# Shaping a nanobody against a Pseudomonas DUF2591 protein

Our starting design is a 123-residue nanobody that sits against a DUF2591 domain-containing protein from an unclassified Pseudomonas, using its CDR2 and CDR3 loops and part of its framework. Every structure and outcome here is a prediction, with no experimental measurement behind it.

Target: MKTVRTAELIGAALDWAVGIAVGEHITRIVGDHPHVLINGQIAGRYLPSTDWSQGGPLIEKCMVRTQYAADTEKRADAGCLAQVWRPYAMAHGDTLLIAACRAIVAANLGDEVQIPAELLP

Starting design: QVQLQESGGGLVQAGGSLRVSCAASGRISSSMAYAWFRQAPGKEREFLAAMLWSGIAFYGDSVRGRFTISRDYAKNSVDLQLDGLRPEDTAVYYCAAIDPRSSARIDGPIDYWGQGTQVTVSS

A model of the two together, with the target as the first chain:
């Protein structure tokens, strides 16, 4: 386990942290990424931060508010913002899903999280 | 303490559709995940689909694109829509519930199973 700042979470580490944060403890690290296991069988990769079919349901369930950068005239490095309440948290990310997942993690686990070393570069 | 009852099985022609339902009752947790499996005679029980607490769905390779899992919160049921049915889909279809607070569910047996409903697909 290594301590990582929630604002820096990306990829497999972010996906794993989301599963912990929302209490979906049916995930296991297989290779370099969390997977969902059902009855000892791999059901699929857990990809809330990159797959809208997974991240979208979480945004809705956790009542996440997301937005793009307001400056439409300067979008070269435009980021995304996400917010959750109860408790309040806010996060940034390069995509809406990354921002949303970081906000969910921050609200439930705080600004630093423990990440399995195998999920870090 | 959780009771699962499947329904909606039957006989259908190849290429047809069927909807199976799983009604859950008893001491139901709002954080439970639900899954569908099937078992044909002489074969191992096969994973078909799961729906996590969050609403995220997963599908087995043999049924991806043909089957759709959904949840009816008013009826407290989990449904599996079976489209593009083939004779090899003939099996008993089982509903299962997974308590996310049980460590056994990660690599161990599922906590709760239904009795199964027969789906038969004719040529």
């Amino acid at each position: 386990m290594k301590t990582v700042r929630t604002a820096e979470l990306i990829g497999a580490a972010l996906d794993w942290a989301v599963g912990i944060a929302v209490g979906e403890h049916i995930t296991r690290i297989v290779g370099d990424h969390p997977h969902v296991l059902i009855n000892g069988q791999i059901a699929g990769r857990y990809l809330p931060s990159t797959d809208w079919s997974q991240g979208g349901p979480l945004i809705e369930k956790c009542m996440v508010r997301t937005q793009y950068a307001a400056d439409t005239e300067k979008r070269a490095d435009a980021g995304c913002l996400a917010q959750v309440w109860r408790p309040y948290a806010m996060a940034h990310g390069d995509t809406l899903l990354i921002a949303a997942c970081r906000a969910i993690v921050a609200a439930n686990l705080g600004d630093e999280v423990q990440i399995p070393a195998e999920l870090l570069p | 303490q959780v009771q699962l009852q499947e329904s909606g099985g039957g006989l259908v022609q190849a290429g047809g559709s069927l909807r199976v339902s799983c009604a859950a009752s008893g001491r139901i947790s709002s954080s439970m995940a639900y899954a569908w499996f099937r078992q044909a005679p002489g074969k191992e029980r096969e994973f078909l689909a799961a729906m996590l607490w969050s609403g995220i769905a997963f599908y087995g390779d043999s049924v991806r694109g043909r089957f759709t899992i959904s949840r009816d919160y008013a009826k407290n049921s989990v449904d599996l829509q079976l489209d593009g049915l083939r004779p090899e889909d003939t099996a008993v279809y089982y509903c299962a519930a997974i308590d996310p607070r049980s460590s056994a569910r990660i690599d161990g047996p599922i906590d709760y199973w239904g009795q199964g409903t027969q789906v038969t697909v004719s040529s």

Numbering runs sequentially along each chain, without an antibody scheme. Binder Phe37, Phe47, Ala50 and Ile98 gather around Ile38 on a target strand. In CDR2, Leu52, Trp53 and Ser54 meet target Glu24, while Ile56 and Phe58 reach Gln54 on a target helix. In CDR3, Asp107 forms a salt bridge with target Arg28.

## Trial 1

True or false: changing alanine 50 to aspartate and isoleucine 56 to valine strengthens predicted binding?

Result: False; predicted binding gets far weaker. Ala50 originally touches target Ile38, and Ile56 touches target Tyr46, Gln54 and Leu58. The variant cannot be placed reliably, so its contacts are unknown. Burying a charge beside hydrophobic Ile38 is a plausible cost.

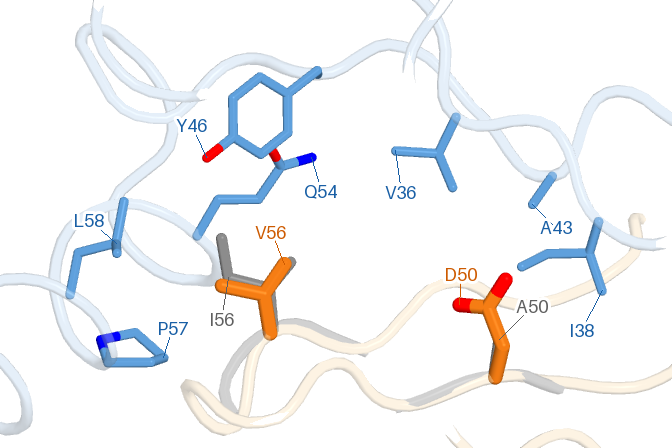
Isoleucine 56 to valine and alanine 50 to aspartate on the earlier pose, with old side chains gray, new ones orange, and target residues, including Ile38 and Tyr46, blue. Only one of the repeated predictions is pictured each time, with dashes for its possible hydrogen bonds; the description keeps to bonds found in a majority of the models.

## Trial 2

With alanine 50 to arginine, leucine 52 to lysine and isoleucine 56 to tyrosine, is modelled binding tighter or looser?

Result: Much looser, in the model. Lys52 forms a salt bridge with target Glu24 but lacks leucine's packing against target Ile26 and Val36. Arg50 only grazes target Ile38, Tyr56 moves to target Pro57 and Glu60, and the nanobody shifts. These larger side chains may not fit the original seat.

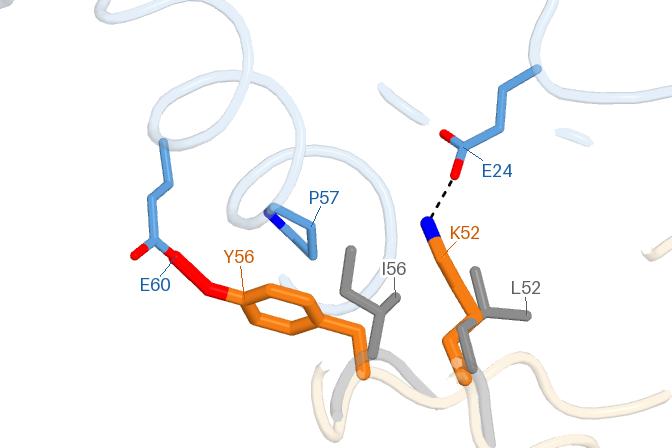
Isoleucine 56 to tyrosine and leucine 52 to lysine near target Glu24, Pro57 and Glu60, with the old binder laid onto the new pose.

## Trial 3

Do serine 103 to proline and aspartate 111 to tyrosine improve predicted affinity?

Result: Yes, predicted affinity improves, and both substitutions enter the running best. Neither original residue holds a steady contact, nor does Pro103. Tyr111, however, lies against target Ile38 and Asn39 and hydrogen-bonds to the latter's backbone. That may help, though the proline's share cannot be separated.

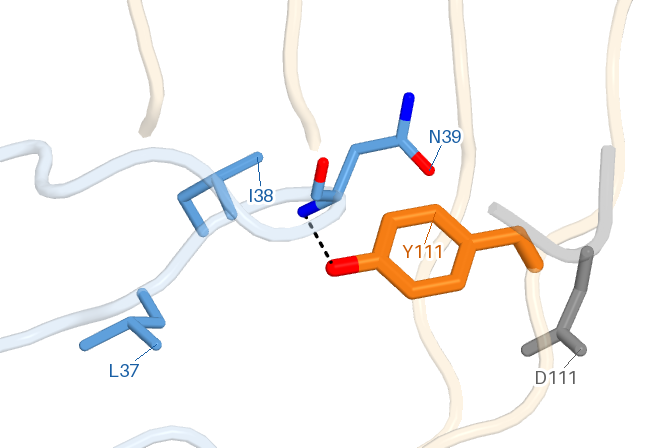
Aspartate 111 to tyrosine beside target Leu37, Ile38 and Asn39.

## Trial 4

After leucine 52 to threonine, proline 109 to tyrosine and tyrosine 111 to phenylalanine, does computed binding go down?

Result: Yes, computed binding falls. Thr52 hydrogen-bonds to target Glu24 but gives up target Ile26, Val36 and Tyr46. Tyr109 loses proline's contact with target Ile26, and Phe111, lacking the hydroxyl, has no steady partner. The lost packing probably outweighs the new polar contacts.

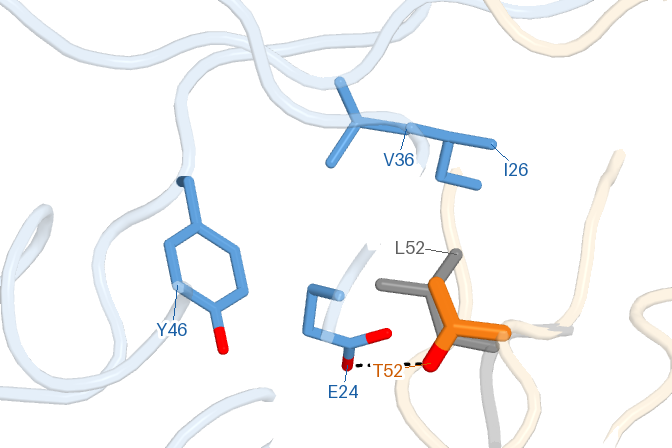
Leucine 52 to threonine among target Glu24, Ile26, Val36 and Tyr46.

## Trial 5

True or false: changing tryptophan 53 to leucine and serine 54 to threonine strengthens predicted binding?

Result: False; predicted binding weakens. Leu53 makes backbone hydrogen bonds but lacks tryptophan's packing against target Val22 and Lys61, perhaps because it offers less surface. Thr54 reaches target Val22 but here loses serine's hydrogen bonds to target Glu24. Either loss could matter.

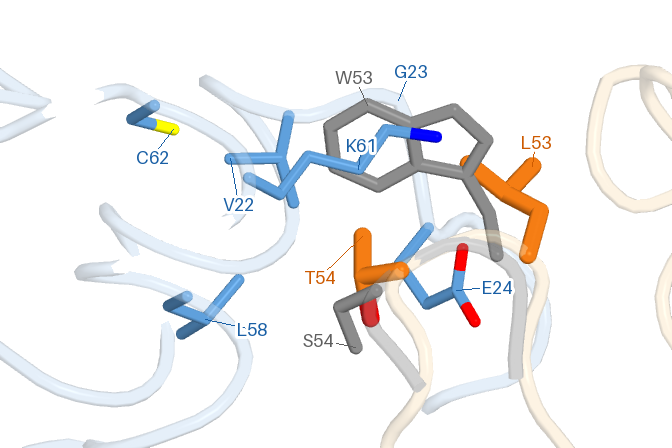
Serine 54 to threonine and tryptophan 53 to leucine near target Val22, Glu24 and Lys61.

## Trial 6

Do leucine 52 to phenylalanine, serine 54 to glycine and isoleucine 56 to leucine tighten or loosen modelled binding?

Result: Modelled binding loosens greatly. The pose changes, and Phe52 leaves leucine's partners for target His25 and Ile38. Gly54 loses the hydrogen bonds to target Glu24, while Leu56 keeps target Gln54 and adds Pro57. Hydrophobic character alone seems insufficient when CDR2 changes shape.

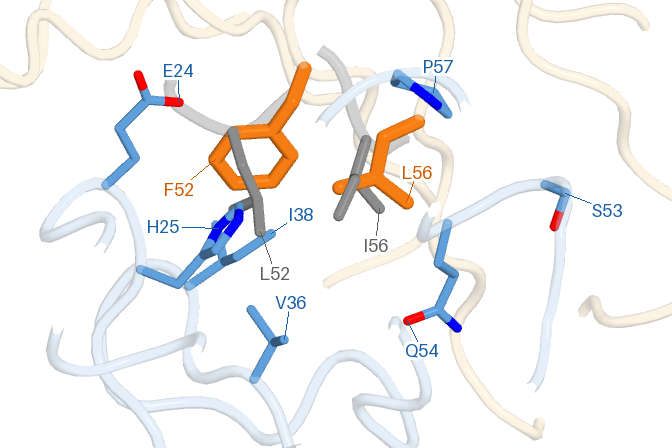
Leucine 52 to phenylalanine and isoleucine 56 to leucine near target His25, Ile38, Gln54 and Pro57.

## Trial 7

Do serine 54 to threonine, proline 109 to glutamate and tyrosine 111 to lysine improve expected affinity?

Result: Yes, expected affinity rises, and all three carry forward. Thr54 keeps a hydrogen bond to target Glu24 and adds packing against target Val22, whose backbone now bonds to binder Trp53. Glu109 loses target Ile26, and Lys111 makes no lasting contact, so tyrosine's contacts are dispensable here. Threonine's hydroxyl and extra methyl may suit this spot when Trp53 remains, unlike in trial 5.

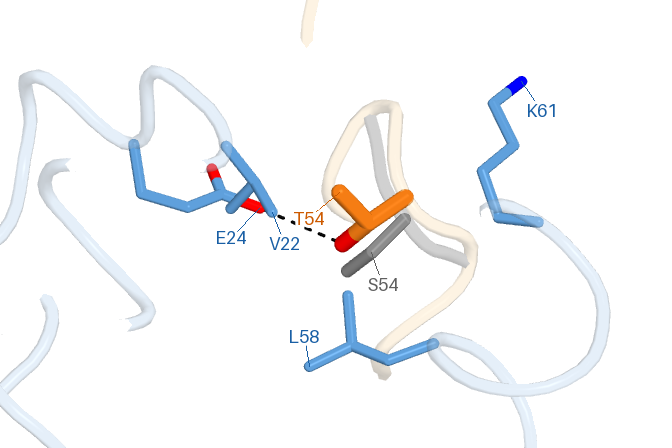
Serine 54 to threonine among target Val22, Glu24, Leu58 and Lys61.

## Trial 8

After tryptophan 53 to isoleucine and arginine 101 to serine, does predicted binding go down?

Result: No, predicted binding stays about level, and the running best stands. Ile53 merely brushes target Val22 and Lys61, where tryptophan packs and hydrogen-bonds. Ser101 loses a faint touch on target His25. The contacts do not explain why so little changes.

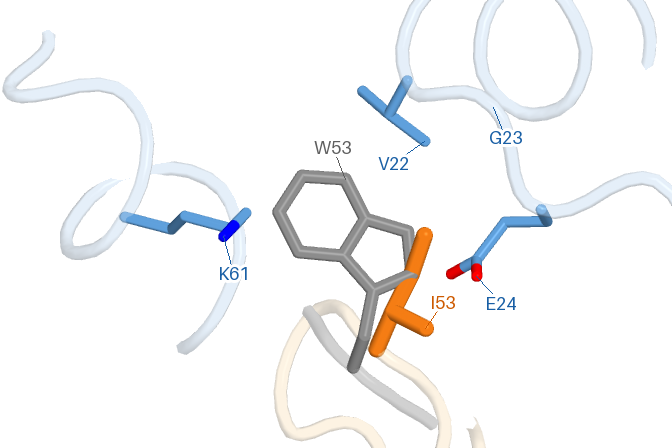
Tryptophan 53 to isoleucine near target Val22, Gly23, Glu24 and Lys61.

## Trial 9

True or false: tryptophan 53 to lysine, isoleucine 56 to glutamate and glycine 108 to tyrosine together strengthen computed binding?

Result: False; computed binding is far weaker. Glu56 gains a hydrogen bond to target Tyr46, and Tyr108 a backbone bond to target Leu37. But Lys53 loses tryptophan's packing, the binder moves, and its Ala50 and Leu52 lose contacts. Lysine beside target Lys61 and a carboxylate against target Leu58 may both be poor matches.

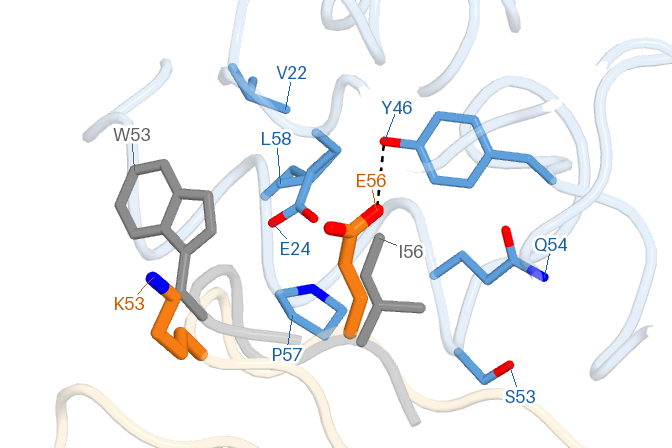
Isoleucine 56 to glutamate and tryptophan 53 to lysine near target Val22, Tyr46 and Leu58.

## Trial 10

With leucine 52 to aspartate and arginine 101 to leucine, should we expect tighter or looser binding?

Result: We should expect much looser binding. No dependable pose emerges. Arg101 has only a glancing contact to lose, whereas Leu52 rests against target Glu24 and Val36. Aspartate would plausibly repel the first and cover the second poorly.

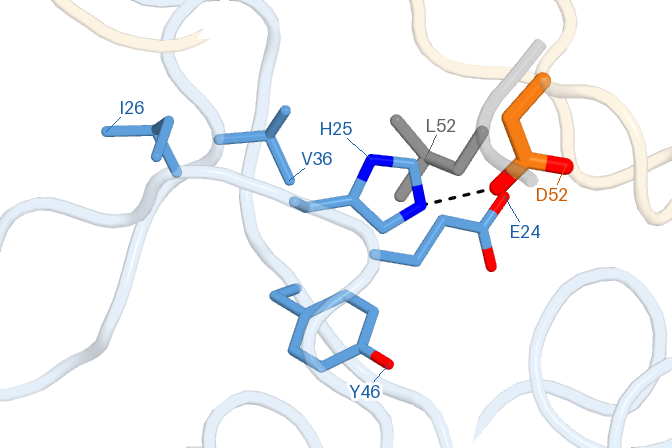
Leucine 52 to aspartate near target Glu24, Ile26 and Val36.

## Trial 11

Do alanine 35 to threonine, isoleucine 56 to phenylalanine and aspartate 107 to serine improve predicted affinity?

Result: No, predicted affinity drops sharply. Thr35 makes fuller contact with target Ile38, but Phe56 loses target Tyr46 and Leu58, and Ser107 loses the salt bridge to target Arg28. Binder Leu52 and Trp53 also lose contacts, suggesting that added bulk unsettles CDR2.

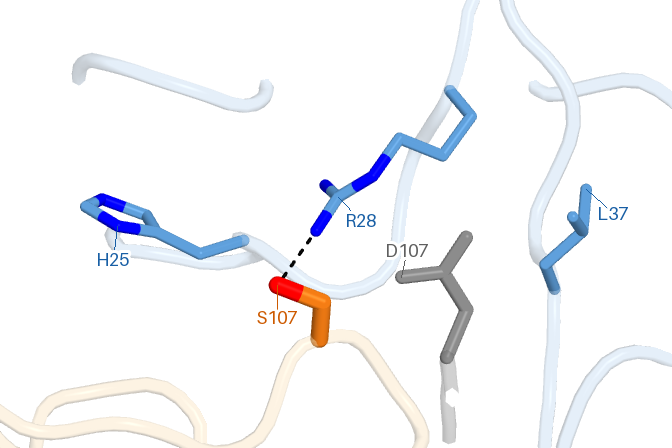
Aspartate 107 to serine beside target His25, Arg28 and Leu37.

## Trial 12

After isoleucine 28 to proline and alanine 33 to valine, does modelled binding go down?

Result: No, modelled binding goes up, and both substitutions join the running best. In CDR1, Ala33 scarcely reaches target Ile26, whereas Val33 packs against it, probably filling a small hydrophobic gap. Binder position 28 has no steady contact before or after, though proline could help by stiffening the loop.

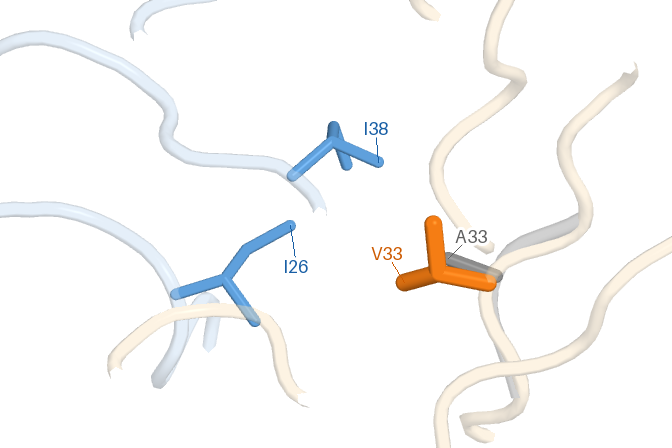
Alanine 33 to valine near target Ile26 and Ile38.

## Trial 13

True or false: isoleucine 106 to leucine, aspartate 107 to serine and glycine 108 to arginine together strengthen predicted binding?

Result: False; predicted binding is essentially unchanged, and none is kept. The salt bridge to target Arg28 and the backbone bond to target Asn39 disappear. Leu106 moves from Asn39 to target Ile26 and Leu37, and binder Arg105 engages target His25, perhaps compensating. The salt bridge thus looks replaceable.

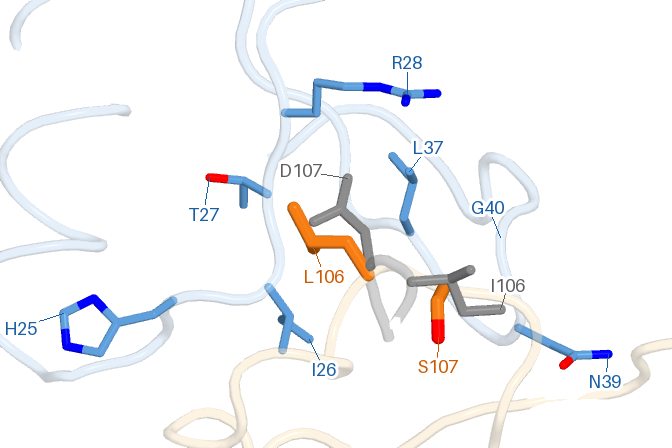
Isoleucine 106 to leucine and aspartate 107 to serine near target Ile26, Arg28 and Leu37.

## Trial 14

Do threonine 54 to tyrosine and glycine 108 to aspartate tighten or loosen computed binding?

Result: Computed binding becomes far looser. Tyr54 trades the hydrogen bond to target Glu24 for one to target Tyr46, while binder Trp53 loses target Val22, possibly through crowding. Asp108 loses glycine's backbone bond with target Asn39. Both substitutions may contribute.

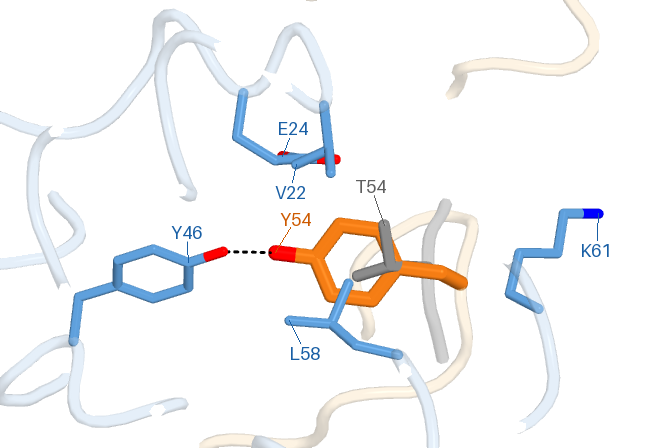
Threonine 54 to tyrosine among target Val22, Glu24, Tyr46 and Leu58.

## Trial 15

Do alanine 35 to proline and isoleucine 98 to tryptophan improve expected affinity?

Result: No, expected affinity falls steeply. Pro35 presses on target Ile38, and Trp98 keeps that contact while adding target Ile26. Yet binder Val33, Ala50 and Leu52 all lose packing. The large ring may displace its neighbours, or proline may distort the binder's strand.

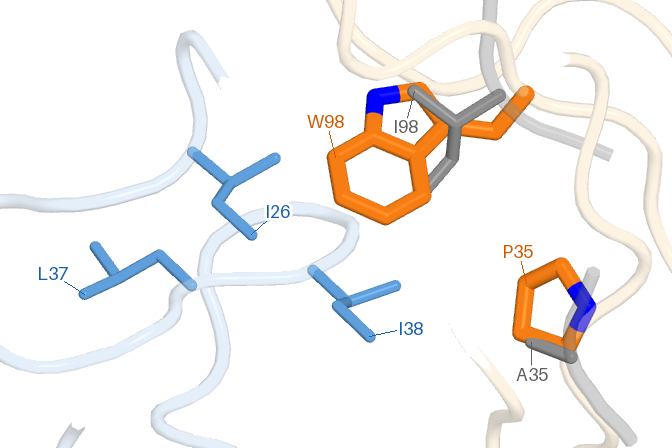
Isoleucine 98 to tryptophan and alanine 35 to proline beside target Ile26, Leu37 and Ile38.

## Trial 16

After isoleucine 56 to valine and aspartate 107 to phenylalanine, does predicted binding go down?

Result: Yes, predicted binding declines. Val56, one carbon smaller, no longer reaches target Tyr46. Phe107 spreads over target Ile26, Thr27, Arg28 and Leu37 but cannot form the salt bridge. Its added packing apparently fails to repay these losses.

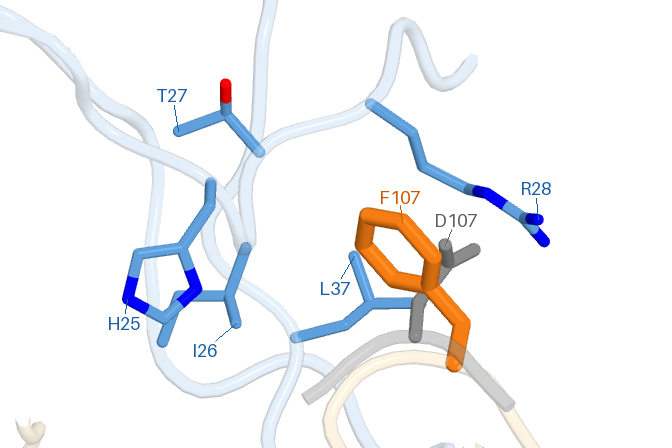
Aspartate 107 to phenylalanine near target Ile26, Thr27, Arg28 and Leu37.

## Trial 17

True or false: leucine 52 to isoleucine, isoleucine 56 to valine and glycine 108 to proline together strengthen modelled binding?

Result: False; modelled binding is much weaker. Ile52 loses target Val36, and Val56 loses target Tyr46 and Leu58. Pro108, which has no backbone amide hydrogen, touches target Ile26 instead of bonding to target Asn39. Even conservative substitutions may spoil the CDR2 fit, although proline could share the blame.

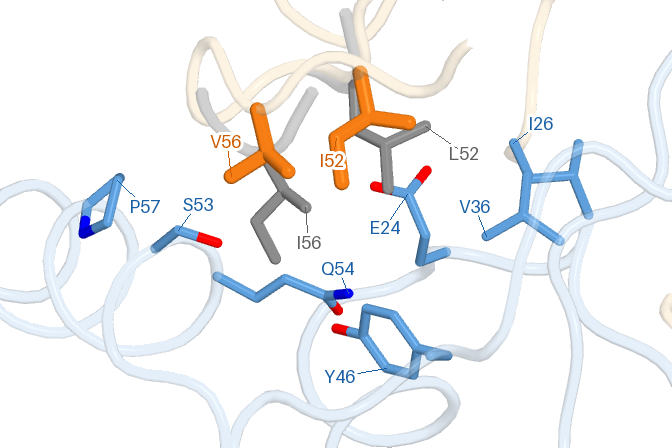
Isoleucine 56 to valine and leucine 52 to isoleucine near target Glu24, Val36, Tyr46 and Gln54.

## Trial 18

With valine 33 to threonine, threonine 54 to arginine and proline 100 to asparagine, is predicted binding tighter or looser?

Result: Far looser binding is predicted. Thr33 still touches target Ile26, and Asn100 replaces packing against target His25 with a backbone hydrogen bond. Arg54 loses the hydrogen bond to target Glu24, and binder Trp53 loses target Lys61. A long cation may fit poorly here, but these modest contact changes only partly explain the drop.

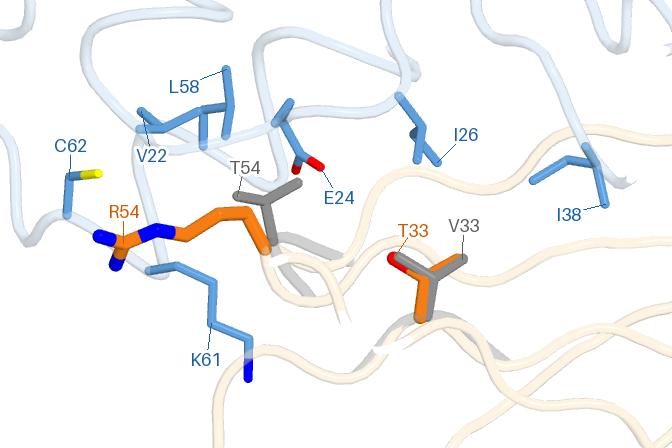
Threonine 54 to arginine and valine 33 to threonine near target Val22, Glu24, Ile26 and Lys61.

## What this target wants from a binder

The best design overall comes from trial 12 and is predicted to bind far better than the start. It carries isoleucine 28 to proline, alanine 33 to valine, serine 54 to threonine, serine 103 to proline, proline 109 to glutamate and, by way of tyrosine, aspartate 111 to lysine.

Final design: QVQLQESGGGLVQAGGSLRVSCAASGRPSSSMVYAWFRQAPGKEREFLAAMLWTGIAFYGDSVRGRFTISRDYAKNSVDLQLDGLRPEDTAVYYCAAIDPRSPARIDGEIKYWGQGTQVTVSS

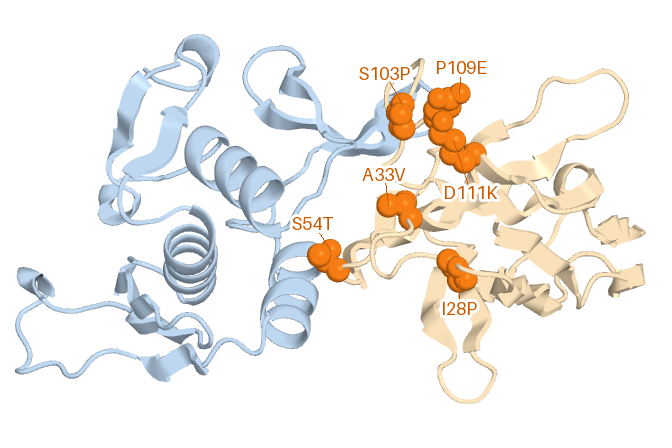
The final complex, with the target pale blue, the binder pale orange and side chains that differ from the start as orange spheres.

Because every trial combines substitutions, preferences at single positions remain inferences. The predictions favor a close hydrophobic fit around target Ile38, supplied by binder Phe37, Phe47, Ile98 and a small Ala50, with Val33 covering target Ile26.

In CDR2, they favor Leu52 against target Glu24 and Val36, a small hydroxyl-bearing residue at 54 bonding to Glu24, and Ile56 against target Tyr46, Gln54 and Leu58. Binder Phe58 covers target Val36 and Ala43. Trp53 fits against target Val22 and Lys61, though a variant with isoleucine there fares similarly.

CDR3 appears more adaptable. Its Asp107 and Gly108 make backbone bonds with target Gly40 and Asn39, and the salt bridge to target Arg28 can sometimes be traded for other contacts.

The predictions favor avoiding charges at binder positions 50, 52, 53, 54 and 56, and large rings at 52, 54, 56 and 98. A new contact seldom appears to pay when it unseats the packing around it.